# A minibinder against a DUF3126 protein

The target was a DUF3126 domain-containing protein from Rhodospirillales. Its site was a set of strands and adjoining loops, with the acidic start of a helix at one edge.

Target sequence: MTPNEIARVQDYLRRTFGNDRITIVPPPKRGAPIEMLIGDEFIGVVHRDEDEGEVSYDLHITILSEDLPPASAVPAGGAPKAKPTR

The binder, 94 residues long, faced this site with its second and third helices.

Starting sequence: SPRFKGAEDLREAIARGSTEDIREALSELYYEARVLLLDPSLTSEARSVILRIIRTIKEMRPLAEPGEPLALEEIRRYFRELRRDMAEAERMLQ

Backbone model:
């Protein structure tokens, strides 16, 4: 990914997720996966895919179950959550 | 390792004691593991080993923080675990 692509992907993610702390870290070597951070926290990697001249960017994030808060830390009975607007 | 090409990069980065090279190799391995998880034919056992690989990568990363002393002994211990799990995953993906 070029520096311009990195800046544009970063801007898109910041606006889309509403989080100005999102940072896309340029790799020191070309072709390596690109880090996505929030502040100092490693979140995942960005991979540029190009197939038949069409470019897309995949965000790879794995949420491990051990990283989730314990069930006791989540409100019991769960009040109905806001529905997706779409 | 044919499925985990970042493993040799990580071995070399650890031998050099290079924080940036270790982080880059961990990101390569993270991506490789993620791609494997997308395979719909993956058995539950293979998936579990690959998720353990991802867990180990995420635990290793804070040990190689830029601007901090490199925790090489702990990194080497995790690397031994990682190599074992990668070999197991390779066997399962035969």
């Amino acid at each position: 990914m070029t520096p311009n692509e990195i800046a544009r992907v970063q801007d898109y993610l910041r606006r889309t997720f509403g989080n100005d702390r999102i940072t896309i870290v340029p790799p020191p070597k070309r072709g390596a996966p690109i880090e996505m951070l929030i502040g100092d926290e490693f979140i995942g990697v960005v991979h540029r895919d190009e197939d038949e001249g069409e470019v897309s960017y995949d965000l790879h994030i794995t949420i491990l179950s051990e990283d989730l808060p314990p069930a006791s830390a989540v409100p019991a009975g769960g009040a109905p959550k806001a529905k997706p607007t779409r | 390792s044919p499925r985990f090409k970042g493993a040799e990069d990580l071995r070399e980065a650890i031998a050099r004691g290079s924080t940036e090279d270790i982080r880059e190799a961990l990101s390569e391995l993270y991506y490789e593991a993620r791609v494997l998880l997308l395979d719909p034919s993956l058995t539950s056992e293979a998936r579990s080993v690959i998720l353990r690989i991802i867990r180990t990568i995420k635990e290793m990363r804070p040990l190689a923080e830029p601007g901090e002393p490199l925790a090489l002994e702990e990194i080497r211990r995790y690397f031994r675990e990682l190599r074992r799990d990668m070999a197991e995953a390779e066997r399962m993906l035969q």

All structures were predicted, and every binding outcome was computed from them rather than measured.

## Helix 2 across the strands

The first variant changed binder arginine 34 to valine. The arginine had lain against the target's His60 and hydrogen-bonded to its Thr62. Predicted engagement with the target faded, and the start remained the running best. The variant could not be placed reliably, perhaps because valine lacks arginine's reach and polar tip.

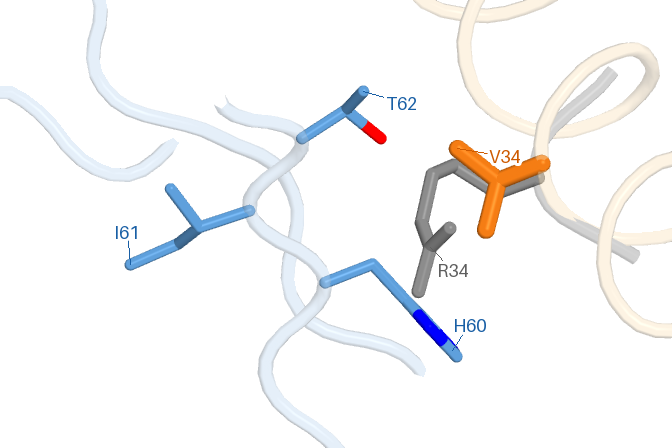
Arginine 34 to valine, with the old side chain gray, the new one orange, and target His60, Ile61 and Thr62 blue. The close-ups each come from a single predicted structure, whose polar contacts are dashed; a bond that most other predictions lack is treated as absent in the text.

Serine 27 to valine replaced a hydrogen-bond partner of target Glu35. It rendered the binder more potent in the prediction and became the running best. Val27 sat against target Pro33 and Glu35, while binder Glu24 stopped packing against target Lys29. Covering the proline ring was probably worth more than an exposed hydrogen bond.

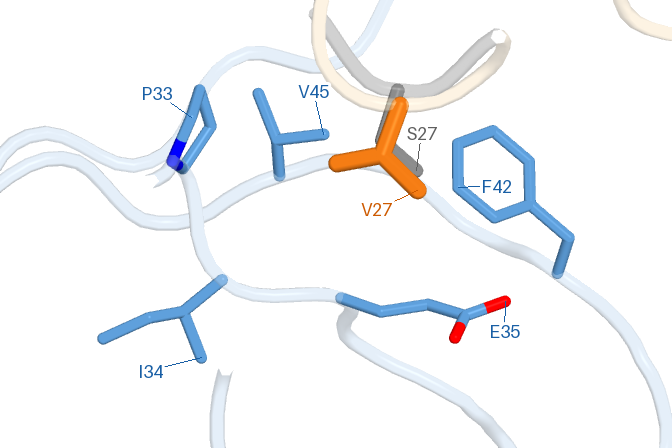
Serine 27 to valine, near target Pro33, Glu35 and Val45.

Leucine 38 to histidine altered a residue that only grazed target His60. The modeling suggested much looser binding than with the running best. No dependable pose emerged, and so slight a contact did not explain the loss.

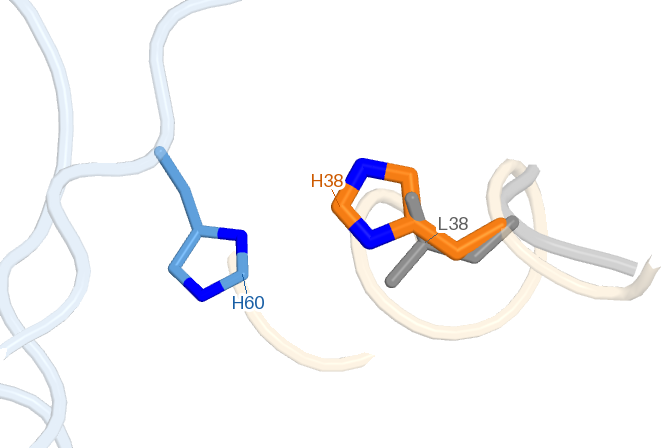
Leucine 38 to histidine, beside target His60.

## Helix 3 and the target's Phe42

Arginine 61 to phenylalanine replaced a side chain that formed a salt bridge with target Glu35 and leaned on target Phe42. Under this change, predicted binding was far better, and it was carried forward with Val27. Phe61 stayed against Phe42, binder Val27 reached target Val45, and binder Lys58 gained a hydrogen bond to the backbone of target Thr62. Pairing two aromatic rings likely seated both helices more snugly.

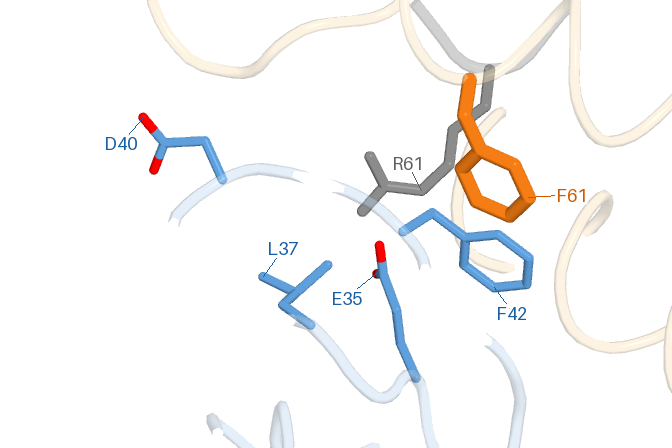
Arginine 61 to phenylalanine, near target Glu35 and Phe42.

Serine 18 to aspartate, in a loop without a consistent target contact, came with phenylalanine 61 to methionine, opposite target Phe42. The pair left a weaker predicted binder. Asp18 found no steady partner and Met61 still met Phe42, but the contacts just gained by binder Val27 and Lys58 disappeared. A flexible chain may have stood in poorly for the ring, though neither change was tested alone.

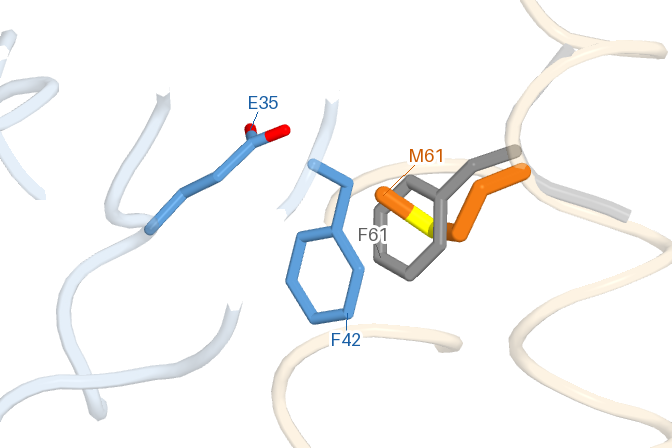
Phenylalanine 61 to methionine, near target Glu35 and Phe42.

Lysine 58 to phenylalanine changed the residue that bonded to the target's Thr62 backbone and paired with its Asp67. This made for a far worse binder in the model. Phe58 lay against target Phe42 and Leu64, and binder Val27 lost target Val45. The hydrophobic contact apparently could not repay the lost polar bonds.

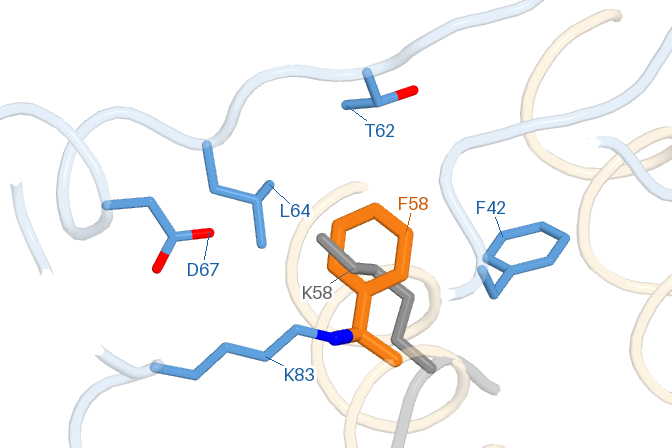
Lysine 58 to phenylalanine, among target Phe42, Thr62, Leu64 and Asp67.

## The face formed by both helices

Tyrosine 31 to asparagine was combined with lysine 58 to tyrosine. Tyr31 had nestled among the target's Pro33, Val45, His47 and His60, hydrogen-bonding to His47, while Lys58 held its Thr62 and Asp67. Computed engagement fell sharply. No trustworthy arrangement was found, and losing either the ring at 31 or the charge at 58 could have been responsible.

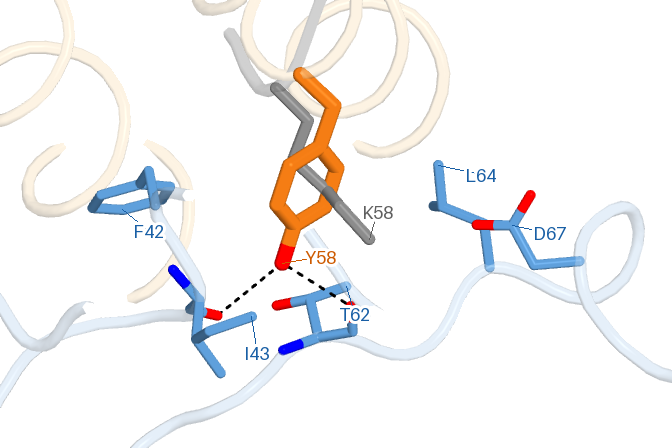
Lysine 58 to tyrosine, among target Phe42, Thr62, Leu64 and Asp67.

Glutamate 24 to tryptophan and phenylalanine 61 to aspartate altered the contacts with target Pro28 and Phe42, respectively. Together they rendered the binder far less potent in the prediction. Its placement was uncertain. A carboxylate near target Phe42 and Glu35 seemed ill suited, although the bulky tryptophan may also have interfered.

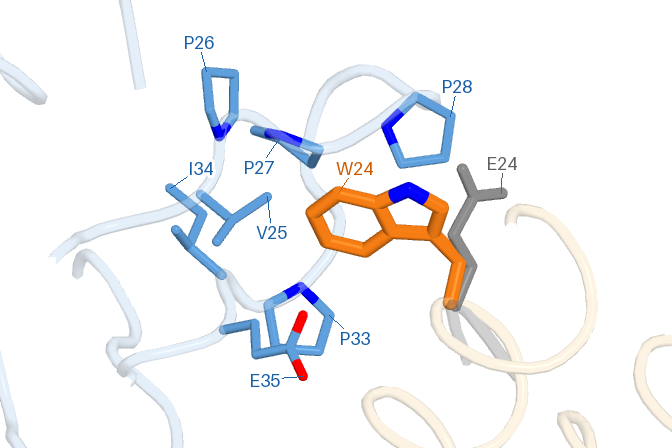
Glutamate 24 to tryptophan, near target Pro28, Pro33 and Glu35.

Tyrosine 30 to valine accompanied lysine 58 to phenylalanine. Tyr30 had covered the target's Phe42, Gly44 and Val45 and, like Lys58, bonded to its Thr62 backbone. The modeling pointed to much looser binding. There was no credible pose, and since Phe58 was costly alone, the valine's share was unclear.

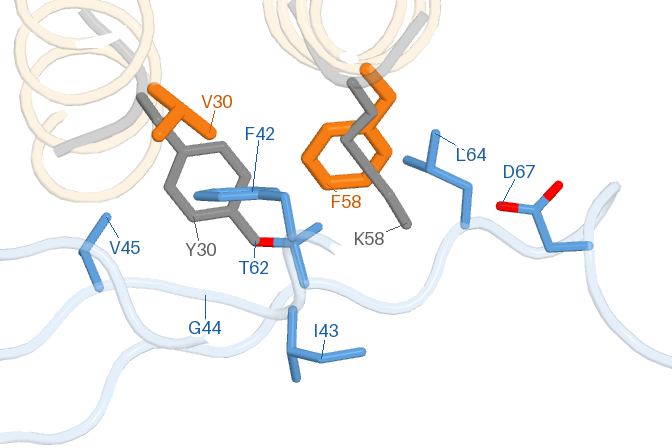
Tyrosine 30 to valine and lysine 58 to phenylalanine, with target Phe42, Gly44, Thr62 and Asp67.

Leucine 51 to isoleucine reshaped a side chain that merely brushed target Thr62 and Leu64. Predicted binding was essentially unaffected, and the running best kept leucine. Ile51 was equally peripheral, which probably explained the tolerance, though binder Lys58 picked up contact with Leu64.

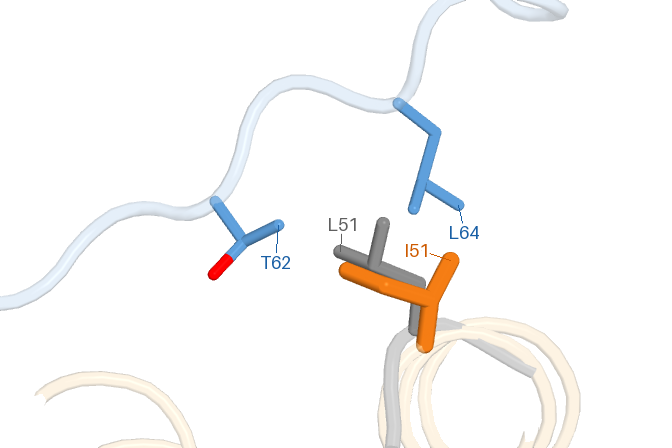
Leucine 51 to isoleucine, beside target Thr62 and Leu64.

Valine 27 to leucine was paired with arginine 34 to asparagine. The valine had touched target Pro33, Glu35 and Val45, and the arginine target His60 and Thr62. The pair left a much weaker binder in the model. Leu27 traded Val45 for target Phe42, while Asn34 kept the arginine's contacts, hydrogen bond included. Such modest differences did not readily explain the drop.

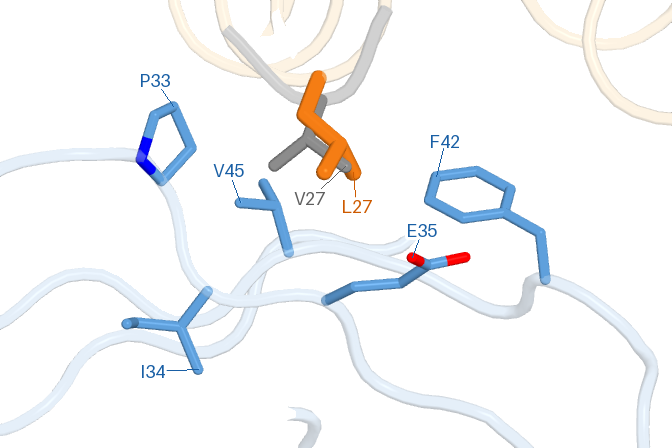
Valine 27 to leucine, among target Pro33, Glu35, Phe42 and Val45.

Phenylalanine 61 to isoleucine put a branched side chain where the ring had met target Phe42. It made for a worse predicted binder. Ile61 still touched Phe42, but binder Val27 lost target Val45, as it had in the methionine variant. The ring's shape seemed to matter beyond its hydrophobicity.

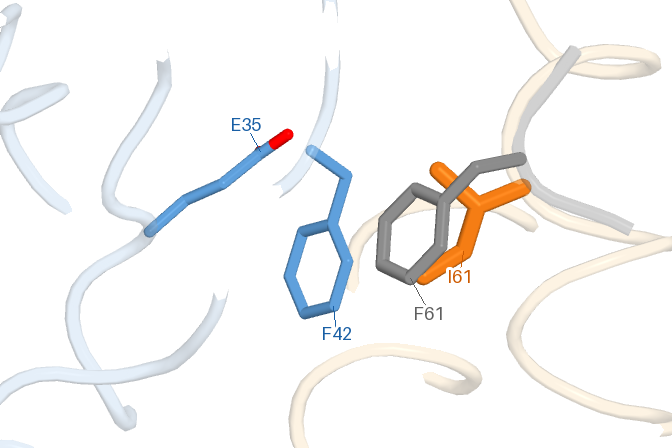
Phenylalanine 61 to isoleucine, near target Glu35 and Phe42.

## Around the target's histidines

Arginine 34 to leucine changed the partner of target His60 and Thr62. Expected engagement weakened greatly. As with valine, no reliable complex emerged, suggesting that hydrocarbon alone did not satisfy this polar patch.

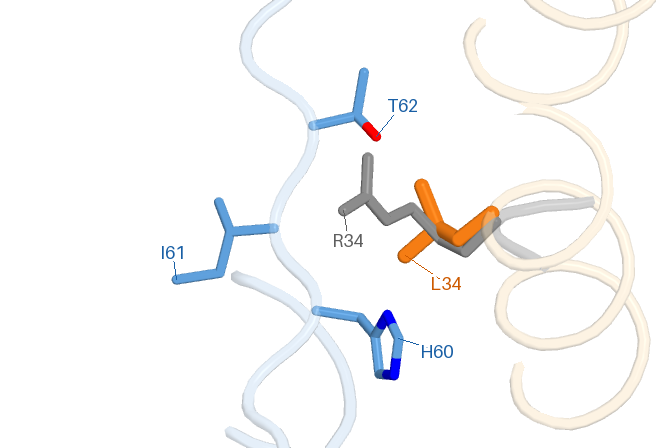
Arginine 34 to leucine, superimposed on the earlier design's pose, with target His60, Ile61 and Thr62.

Tyrosine 31 to glutamine replaced the ring lodged among target Pro33, Val45, His47 and His60. It rendered the modeled binder far less potent. The pose was left in doubt. Glutamine can hydrogen-bond, but presumably could not supply the broad, flat surface that spanned these residues.

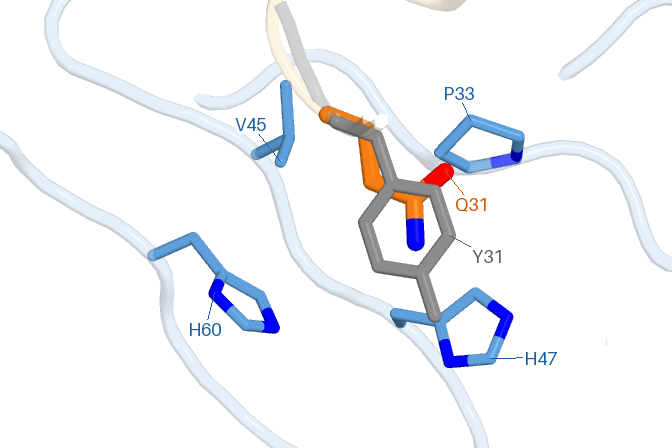
Tyrosine 31 to glutamine, superimposed on the earlier design's pose, with target Pro33, Val45, His47 and His60.

Arginine 34 to lysine, opposite target His60 and Thr62, came with arginine 55 to glutamate. Arg55 had rested on target Leu64 and formed a salt bridge with target Glu66. The calculation suggested far looser binding. The binder could not be positioned with confidence. Glu55 may have repelled Glu66, or lysine may have mimicked arginine's flat guanidinium group poorly.

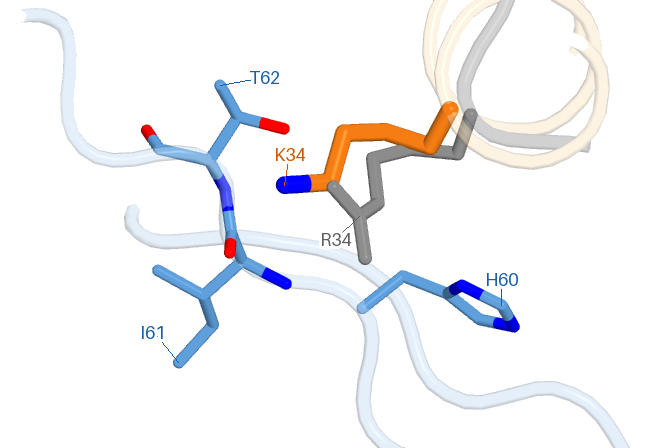
Arginine 34 to lysine, superimposed on the earlier design's pose, with target His60, Ile61 and Thr62.

## The hydrophobic center and its rim

Valine 27 to alanine and phenylalanine 61 to arginine changed the residues facing the target's Pro33, Glu35, Val45 and Phe42. Under these changes, predicted binding was far worse. Ala27 scarcely reached the valine's partners, while Arg61 touched Phe42 and regained its salt bridge with Glu35. Binder Glu24 and Arg34 gained contact with target Lys29 and Ile61, respectively, but binder Lys58 lost its hydrogen bond to the target backbone. Arginine had already fared much worse than phenylalanine here, so alanine's cost was uncertain.

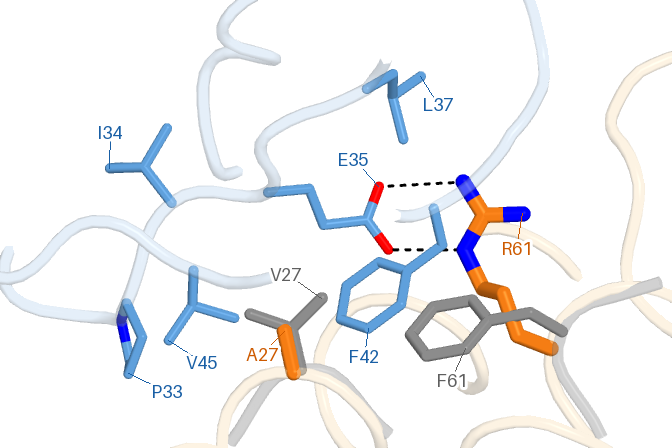
Valine 27 to alanine and phenylalanine 61 to arginine, with target Pro33, Glu35, Phe42 and Val45.

Tyrosine 30 to tryptophan was joined by isoleucine 54 to histidine. The tyrosine had covered target Phe42, Gly44 and Val45, and both residues had contacted target Thr62. The pair left a far weaker predicted binder. Trp30 extended to target His60 and Ile61 but lacked the bond to the Thr62 backbone, and His54 met target Thr62 and Leu64. Contacts shifted around the target's Pro28 loop, and binder Val27 and Tyr31 lost target Val45 and Pro33, respectively. Either new ring may have displaced helix 2.

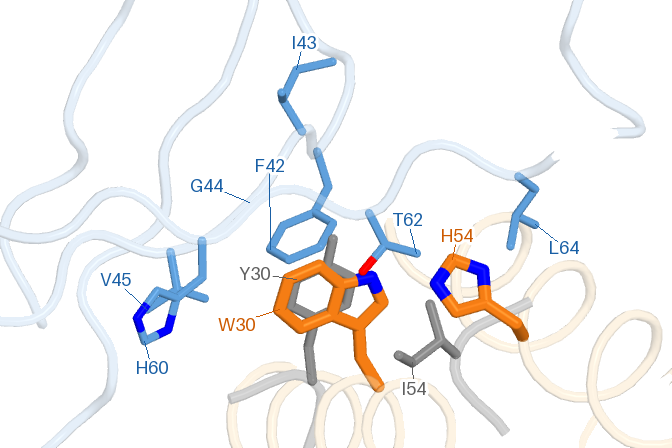
Tyrosine 30 to tryptophan and isoleucine 54 to histidine, with target Phe42, Val45, His60, Thr62 and Leu64.

Glutamate 24 to alanine, against target Pro28, came with glutamate 65 to arginine, in a loop that skimmed target Asp40. They made for a better predicted binder, and both entered the running best. Ala24 still touched Pro28, and Arg65 formed a salt bridge with target Glu41. Binder Arg34 gained a hydrogen bond to target His60, while binder Lys58 lost its bond to the target's Thr62 backbone. A positive charge plausibly suited this acidic rim, but neither change was isolated.

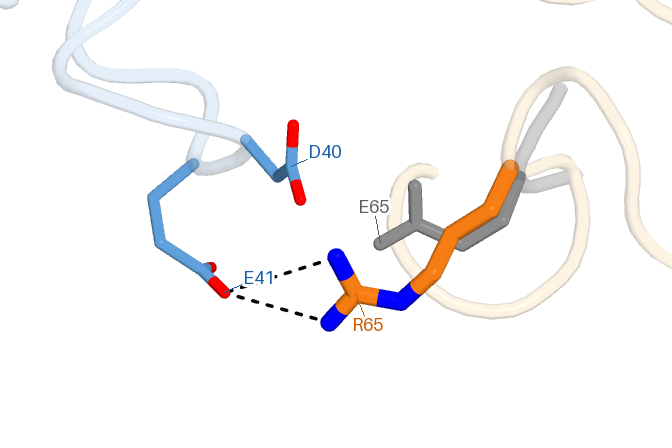
Glutamate 65 to arginine, beside target Asp40 and Glu41.

## The whole interface

The best design overall carried Ala24, Val27, Phe61 and Arg65. It was predicted to bind far better than the start, with a confidently modeled interface.

Final sequence: SPRFKGAEDLREAIARGSTEDIRAALVELYYEARVLLLDPSLTSEARSVILRIIRTIKEMFPLARPGEPLALEEIRRYFRELRRDMAEAERMLQ

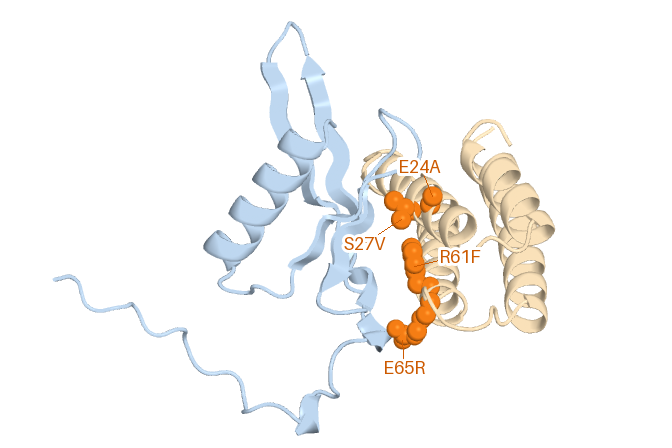
The final complex, with the target pale blue, the binder pale orange, and side chains that differ from the start as orange spheres.

The predictions favored a binder with a closely fitted nonpolar center: valine at 27 against target Pro33 and Val45, phenylalanine at 61 against target Phe42, and tyrosine at 31 beside target His47 and His60. Binder Tyr30 also covered the strands and bonded to their backbone, though it was never changed alone.

Around that center they favored long, basic side chains, with binder Arg34 at target His60 and Thr62, and binder Lys58 at target Asp67. Support for binder Arg55 and Arg65, facing target Glu66 and Glu41, came only from paired changes. Binder position 51 accepted isoleucine, and the best design needed no more than alanine at 24.

The predictions argued against nonpolar replacements at binder positions 34 and 58, loss of the ring at 31 or 61, and histidine at 38. Less certainly, they discouraged placing acids opposite the target's carboxylates or adding bulk at 27 and 30.